The residue to notice on this target is a phenylalanine. It sits among smaller greasy side chains on the helices of a HEAT repeat domain-containing protein from Nostocales, and several residues of the starting binder rest against it. HEAT repeats are pairs of helices stacked side by side, and the binder, a 70-residue minibinder, lays two helices of its own across them. Structures and binding effects alike are computed here, so however plausible they look, they remain predictions and not measurements.

Target sequence: MLQLAPTDSVAIVASFLFDPKEQICELAALTLGESRLEEAFDLLRNCWQQTRNVELRGTLLLAIGMLRQDKAIDYLISIVAQGKDIDAKDAIAALAIYREDRELWQRVDQASKQRANQ

Starting binder sequence: SLDELFELIEKLKVFYNFMYSIYQERIAEAGGDERAAAKVARMARTLDELEDIIKEYEEEFRERLAREAA

Structure prediction before any mutation:
Amino acid sequence: MLQLAPTDSVAIVASFLFDPKEQICELAALTLGESRLEEAFDLLRNCWQQTRNVELRGTLLLAIGMLRQDKAIDYLISIVAQGKDIDAKDAIAALAIYREDRELWQRVDQASKQRANQ
Amino acid sequence: SLDELFELIEKLKVFYNFMYSIYQERIAEAGGDERAAAKVARMARTLDELEDIIKEYEEEFRERLAREAA
């Protein structure tokens, strides 16, 4: 947990997730992902659920994966299993940093097989 | 408005400082190892991009301020 950042700073960074300039939105998403803060997951997920911007959606999923939180990993795996094709592809890419974790990759593989059986 | 642009710039500086603190923590945790610095290269790029955006808005602010003073 990054303890040097005050609570107001997280809220300020999160406000930029909805900035009109896409570059700023992407920088905010990556920053929240790098922070690994517990509250960053809900902020990133809420933005991901609202935006139609395909590129930003991919960056948001990458940022969610960067959090290294069980709930974030569970969310990404659920997208692999049941999400739209492009979102599932992006979720798999976001989980790639965990590829050396055999247990996790068994879960990713199982989610991919579930998707193929639909 | 000029007040809105000023507030935006101040918020972007908070954003920059937030990311810079994370960057410094990652560097400090590795004890200054150059491999660790290379691993945080994306964070350094994010800081550079944010700094450039802030400078652009600061220039816009100064231009608007000069027009209103004229």

The phenylalanine is target F16. Around it lie target V10, I12, V13, I24, L27, A28 and L30, with S9, T31 and S35 adding small polar groups. Charge gathers at the edges: K21, E34, R36 and E100. In the starting design, binder helix 1 supplies most of the greasy contacts, through L8, K11, L12, V14, F15, F18, M19 and I22. Binder helix 2 adds R42, M43, T46, E49 and I53. The starting design is the first parent.

## Mutant 1: F15->I with I22->F

Both mutations are in binder helix 1. In the parent, F15 lies against target V13, F16, L27, A28 and T31, while I22 touches target E34 and S35.

Predicted effect on affinity, F15->I with I22->F: strongly detrimental. The parent stays the starting design.

I15 keeps target F16 and L27 and picks up I24, but loses V13, A28 and T31. F22 now meets target S35 and L37 instead of E34. The whole pose shifts, and binder L12 lets go of target F16. A likely reason is that isoleucine is too small to fill the space of an aromatic ring, though the pair cannot show which mutation does the harm.

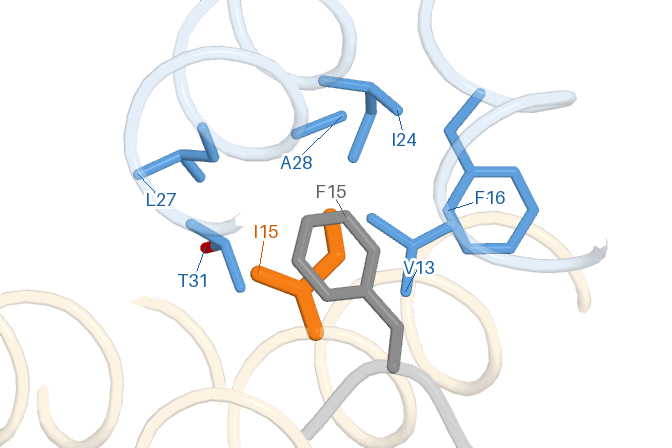
Close-up of F15->I, with the old side chain gray, the new one orange and target residues V13, F16, I24, L27, A28 and T31 blue. In every panel, a dashed line is a polar contact in that particular model; the text goes by what most predictions agree on, which may be fewer bonds.

## Mutant 2: L50->G

L50 is in binder helix 2, where it makes only a marginal contact with target L27.

L50->G in the binder is modelled to weaken binding to the target, and by a wide margin. The parent is unchanged.

G50 has no lasting contact with the target. Binder M43 also loses target E34, while binder Y57 gains a hydrogen bond to target K21. So little direct contact is lost at position 50 that it hardly explains the size of the drop. Glycine is flexible and disfavors helices, so a less stable helix 2 is the likelier cause.

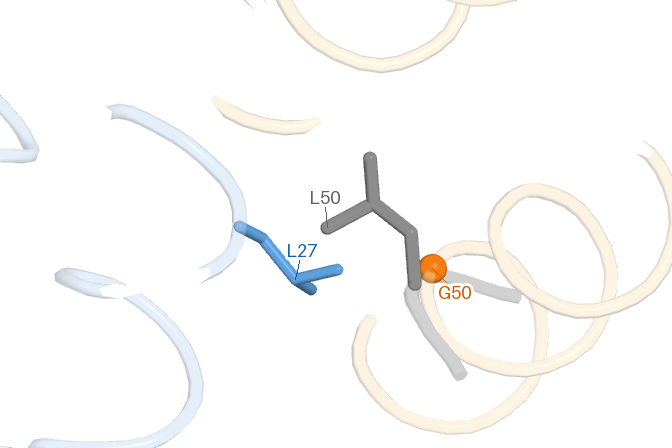
Close-up of L50->G beside target residue L27.

## Mutant 3: L12->Y with S21->N

Both positions are in binder helix 1. L12 rests on target F16, and S21 has no steady contact with the target.

The L12->Y and S21->N change is predicted to be roughly neutral for binding. The mutations are not carried forward.

Y12 stays on target F16 and adds I24, while N21 just grazes target Q3. Against that, binder L8 loses F16, and binder I53 loses Q23 and I24. Tyrosine is aromatic and can plausibly share a greasy surface with phenylalanine, so the gains and losses may roughly cancel.

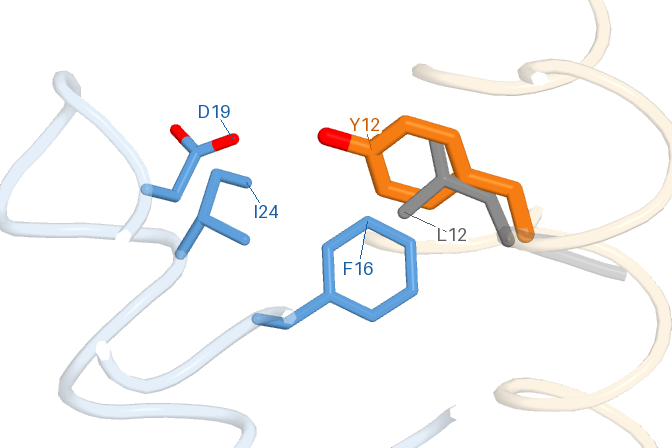
Close-up of L12->Y with target residues F16, D19 and I24.

## Mutant 4: I22->P

This mutation stands alone in binder helix 1, where I22 touches target E34 and S35.

Benchmarked against the parent, the I22->P mutant is predicted to rank far lower for binding. The starting design remains the parent.

The model finds no pose it can trust for P22, so there are no new contacts to read. Proline is a poor fit inside a helix, and a disrupted helix 1 would probably disturb much of the interface.

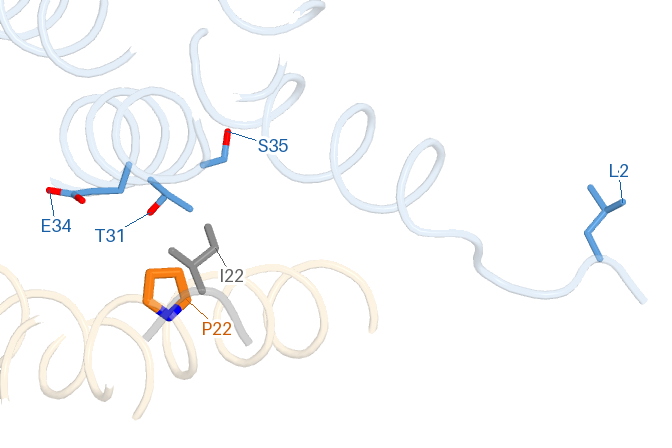
Close-up of I22->P with target residues L2, T31, E34 and S35.

## Mutant 5: F15->L with F18->I

Here both phenylalanines of binder helix 1 change. F15 covers target V13, F16, L27, A28 and T31. F18 reaches target S9, V10, V13, T31, S35 and L37.

There is reason to expect, from the computed result, that F15->L with F18->I makes binding to the target much weaker. The parent holds.

L15 loses only target L27, but I18 keeps just S9 and T31. Elsewhere, binder L12 gains target I24 and binder R35 forms a salt bridge with target E100, while binder E49 loses its hydrogen bond to target Q23. The new salt bridge evidently does not make up the difference. Two smaller, non-aromatic side chains probably leave the greasy surface less well covered, but the share of each is unknown.

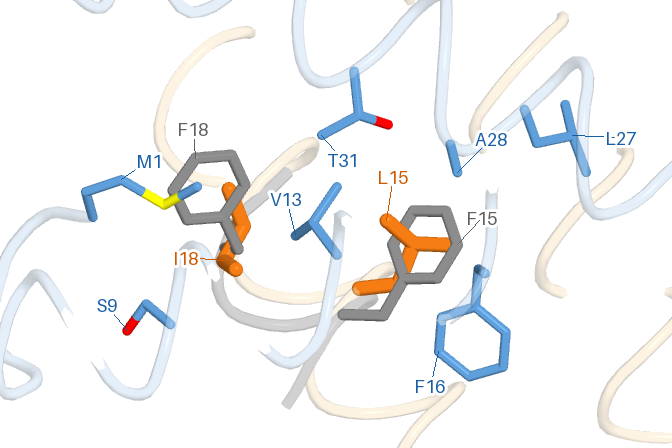
Close-up of F15->L and F18->I with target residues M1, S9, V13, F16, L27, A28 and T31.

## Mutant 6: I22->Q with I53->L

I22, in binder helix 1, touches target E34 and S35. I53, in binder helix 2, touches target Q23 and I24.

For the I22->Q and I53->L mutant, computed affinity for the target falls a long way relative to the parent. Neither mutation is kept.

Q22 holds on to target S35 only. L53 keeps I24 and exchanges Q23 for K21. Binder M43 loses target E34, and binder E49 loses its hydrogen bond to target Q23. Putting a polar side chain where a greasy one sat may be part of the cost, but the pair does not separate the effects.

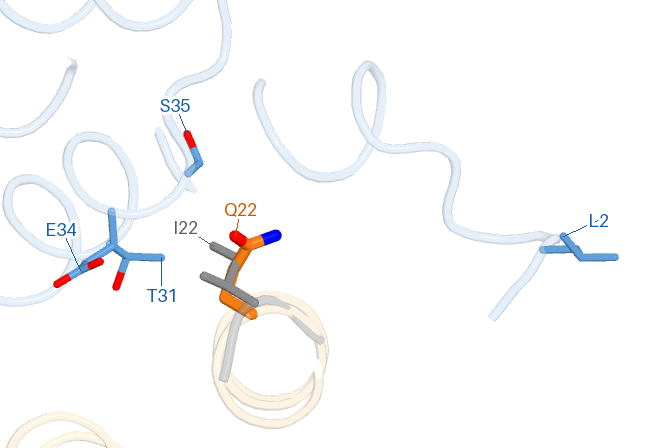
Close-up of I22->Q with target residues L2, T31, E34 and S35.

## Mutant 7: F15->I with E49->V

F15 has the same contacts in the parent as before: target V13, F16, L27, A28 and T31. E49, in binder helix 2, hydrogen-bonds to target Q23 and lies against target L27.

Predicted effect on affinity, F15->I with E49->V: heavily detrimental. The parent does not move.

I15 again settles on target F16, I24 and L27, and again the pose shifts. V49 has no steady target contact. Binder L8 moves from target F16 to K21 and I24, and L12 loses F16. The shift resembles that of the first mutant, which also carries F15->I, so the lost ring is a reasonable suspect. E49->V may contribute too.

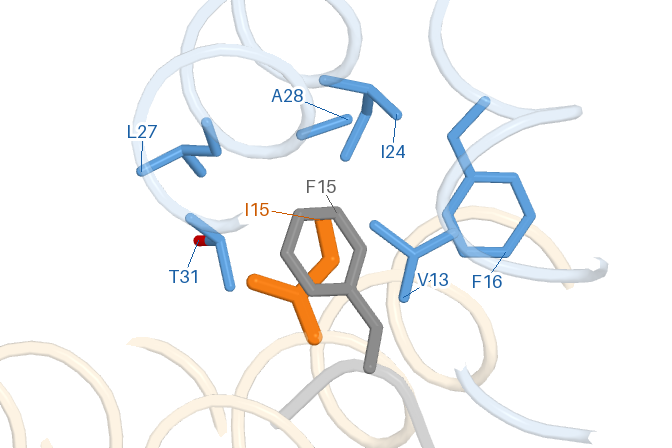
Close-up of F15->I, in the mutant that also carries E49->V, with target residues V13, F16, I24, L27, A28 and T31.

## Mutant 8: F18->Y with I53->M

F18, in binder helix 1, covers target S9, V10, V13, T31, S35 and L37. I53, in binder helix 2, touches target Q23 and I24.

F18->Y with I53->M in the binder is modelled to weaken binding to the target, again by a large amount. The starting design is still the parent.

Y18 loses only target L37, and M53 keeps both of its partners. Binder V14 gains target L4, and binder E49 loses its hydrogen bond to target Q23. These modest changes do not fully explain so large a drop. One possibility is that tyrosine's hydroxyl is unwelcome in a mostly greasy setting.

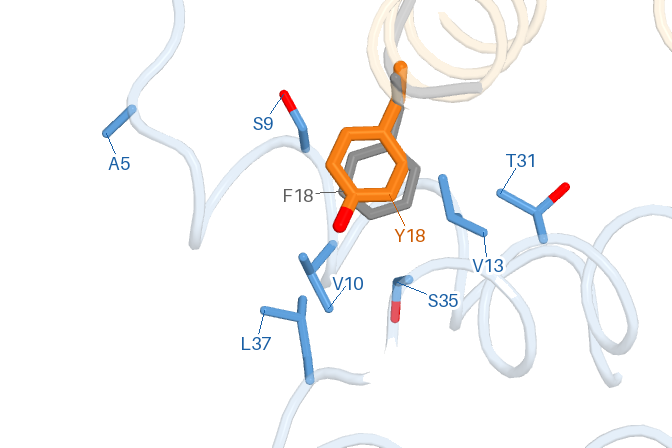
Close-up of F18->Y with target residues A5, S9, V10, V13, T31, S35 and L37.

## Mutant 9: M43->T

M43 is in binder helix 2 and rests against target E34.

The M43->T change is predicted to be about neutral for binding. It is not carried forward.

T43 still touches target E34. Since the smaller, more polar side chain keeps the same partner, this position seems undemanding.

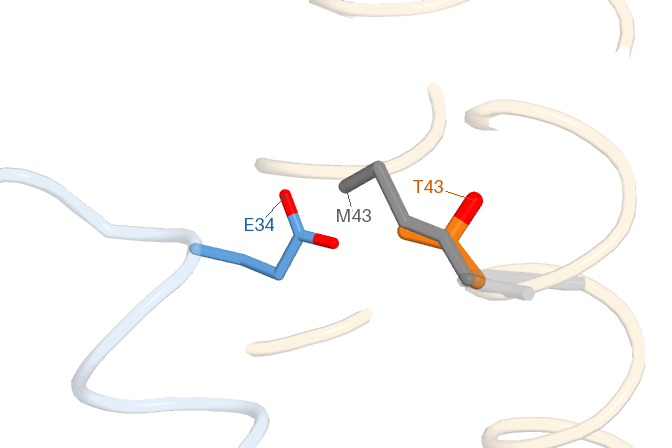
Close-up of M43->T with target residue E34.

## Mutant 10: I22->L

Position 22 of binder helix 1 changes alone again. I22 touches target E34 and S35.

Benchmarked against the parent, the I22->L mutant is predicted to rank higher for binding. It becomes the new parent, so L22 is carried forward.

L22 touches the same target residues, E34 and S35. The contacts therefore do not explain the gain. Leucine is as greasy as isoleucine but branches differently, so a slightly better fit is possible.

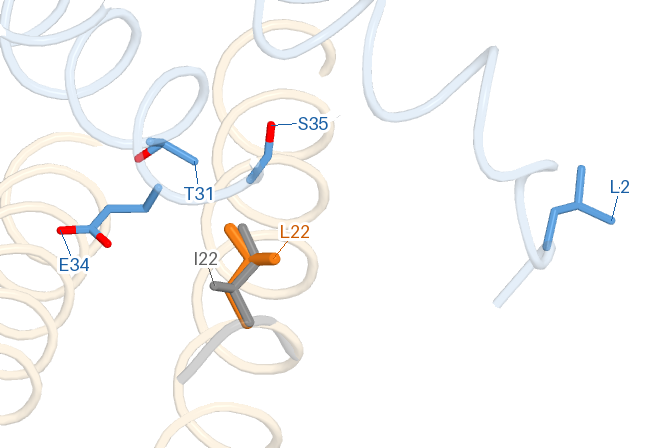
Close-up of I22->L with target residues L2, T31, E34 and S35.

## Mutant 11: F15->K with I53->L

The parent now carries L22. F15 still covers target V13, F16, L27, A28 and T31, and I53 still touches target Q23 and I24.

There is reason to expect, on the model's evidence, that F15->K with I53->L makes binding to the target far weaker. The parent with L22 stays.

No reliable pose comes out for either new residue, so their contacts cannot be described. Lysine carries a charge that would be costly to bury among greasy residues, which makes F15->K a plausible culprit, though I53->L changes alongside it.

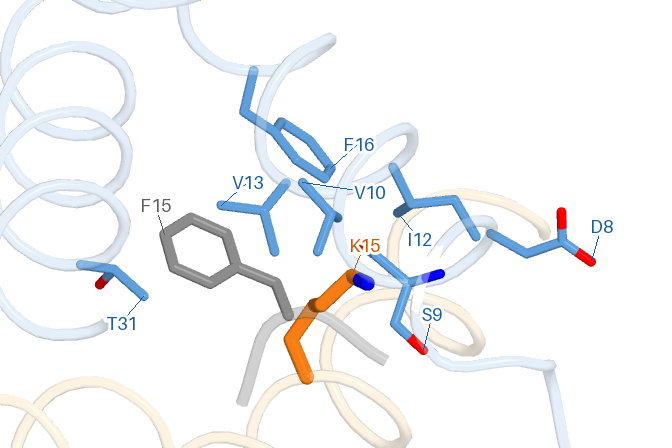
Close-up of F15->K, with the mutant laid onto the earlier design's pose, and target residues D8, S9, V10, I12, V13, F16 and T31.

## Mutant 12: L8->F with L12->A

Both residues are in binder helix 1, and both rest on target F16.

For the L8->F and L12->A mutant, predicted affinity for the target drops steeply relative to the parent. Neither mutation is kept.

F8 remains on target F16, while A12 scarcely reaches it. Alanine is much smaller than leucine, so lost cover over F16 is the likely problem, with the caveat that L8->F could also play a part.

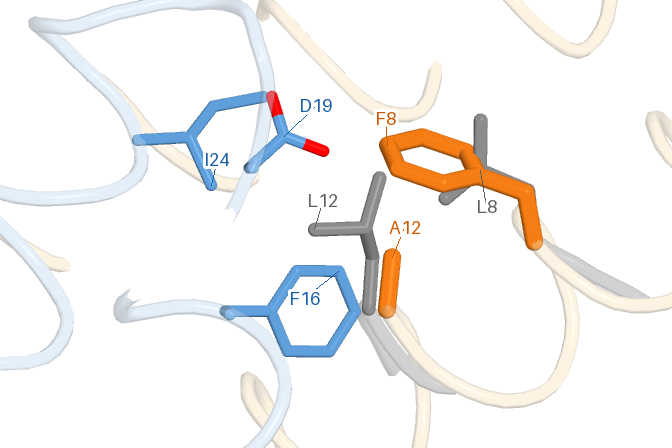
Close-up of L8->F and L12->A with target residues F16, D19 and I24.

## Mutant 13: K39->R with T46->R

Both mutations are in binder helix 2. K39 forms a salt bridge with target E34 but also sits near the like charge of target R36. T46 touches target L27.

Predicted effect on affinity, K39->R with T46->R: beneficial. The mutant becomes the parent, now carrying L22, R39 and R46.

R39 keeps both the salt bridge and the like-charged neighbor. R46 stays on target L27, adds L30 and forms a salt bridge with target E34. Binder I53 also gains target K21. Arginine is long and positively charged, which suits a site where an acid lies near greasy residues. The new contacts point to R46, but the mutations come together and the credit cannot be assigned.

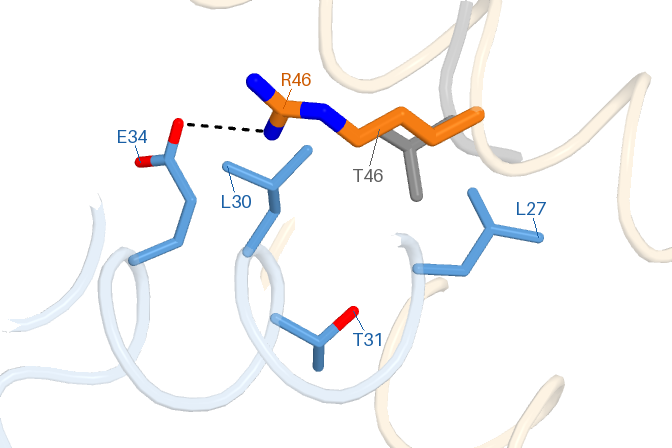
Close-up of T46->R with target residues L27, L30, T31 and E34.

## Mutant 14: L8->H with F15->M

Both positions are in binder helix 1. L8 rests on target F16, and F15 covers target V13, F16, L27, A28 and T31.

L8->H with F15->M in the binder is modelled to leave binding to the target about as it is. The parent is retained.

H8 stays on target F16. M15 keeps V13, F16 and A28 but loses L27 and T31. Methionine is long and greasy, which may let it stand in for the ring better than a shorter side chain, at least in this pairing.

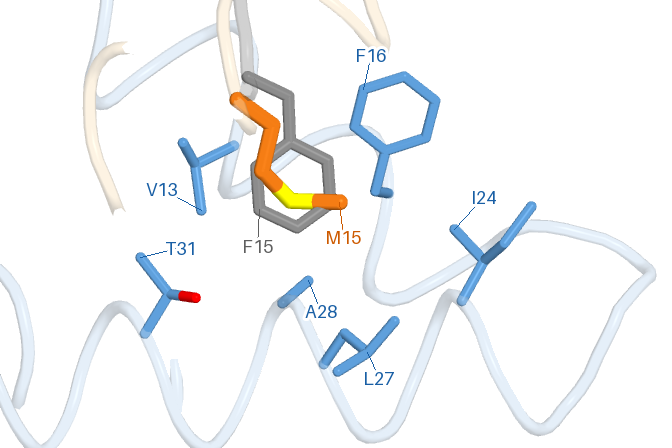
Close-up of F15->M with target residues V13, F16, I24, L27, A28 and T31.

## Mutant 15: F15->L with R46->A

F15 has its usual partners, target V13, F16, L27, A28 and T31. R46, in binder helix 2, touches target L27 and L30 and pairs with target E34.

The F15->L and R46->A change is predicted to hurt binding. The parent stays as it is.

L15 keeps target V13, F16 and T31, while A46 is left with a faint contact to L27. Binder R26 gains a salt bridge with target E34, but binder E49 loses L27. Both mutations trim bulk, and R46->A also removes a charge that faces an acid. Either could account for the loss.

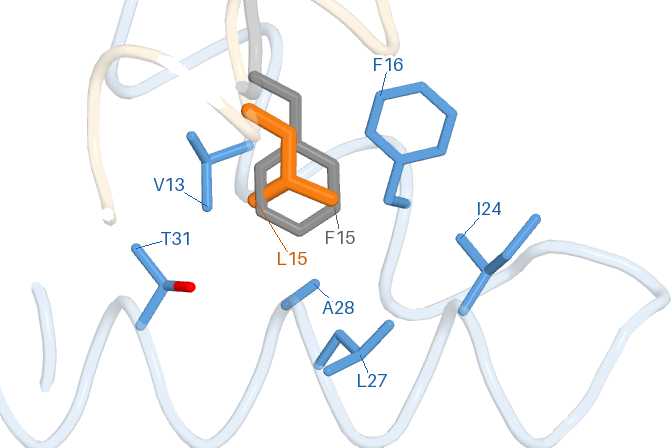
Close-up of F15->L with target residues V13, F16, I24, L27, A28 and T31.

## Mutant 16: E49->L

E49, in binder helix 2, hydrogen-bonds to target Q23 and lies against target L27.

Benchmarked against the parent, the E49->L mutant is predicted to rank about equally for binding. It is not carried forward.

L49 stays on target L27 but gives up the hydrogen bond, and binder I53 loses target K21. The greasy contact may offset the lost polar one, which suggests the hydrogen bond is not essential.

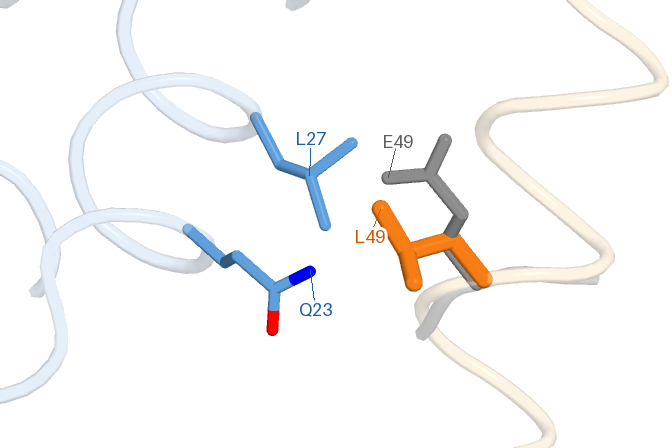
Close-up of E49->L with target residues Q23 and L27.

## The final design

The best design is the parent from mutant 13: the starting sequence with I22->L, K39->R and T46->R. It is predicted to bind far better than the start, and its modelled interface is confident.

Final binder sequence: SLDELFELIEKLKVFYNFMYSLYQERIAEAGGDERAAARVARMARRLDELEDIIKEYEEEFRERLAREAA

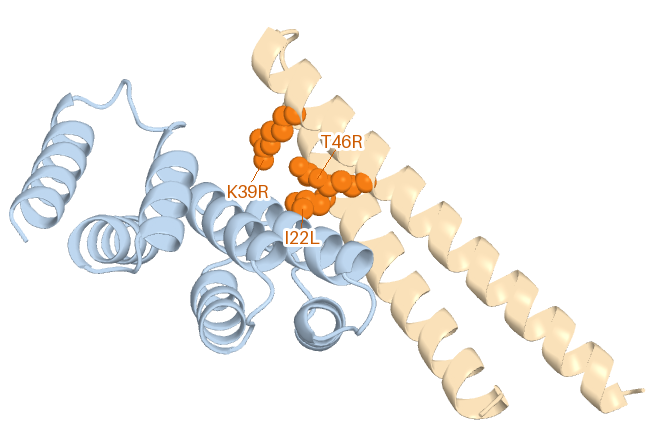
The whole final complex, with the target pale blue, the binder pale orange and the side chains that differ from the start shown as orange spheres.

## What this target wants from a binder

The predictions favor a greasy, well-filled helix 1 over target F16 and its neighbors. Position 15 carries much of that load. Phenylalanine is the safest choice there, and methionine is tolerated alongside L8->H. Every mutant with isoleucine, leucine or lysine at 15 is predicted to lose affinity, though always with a second mutation present. Position 18 also appears to want phenylalanine, since isoleucine and tyrosine both appear only in mutants that fall far, again in company.

Position 12 seems to need bulk: tyrosine is accepted in its pairing, while alanine appears in a mutant that does poorly. Position 22 favors leucine over isoleucine, and proline there is best avoided. Glutamine and phenylalanine at 22 also sit in poor mutants, but neither is tested alone.

On helix 2, long positive side chains at 39 and 46 suit target E34, and at 46 an arginine can also cover target L27 and L30. Their separate contributions remain open. Position 50 should keep its leucine rather than take a glycine. Positions 43 and 49 are more forgiving, with threonine and leucine respectively predicted to do about as well as the original residues. I53 is best left alone for now: its leucine and methionine versions appear only in mutants that fall far, always beside another change that could be to blame.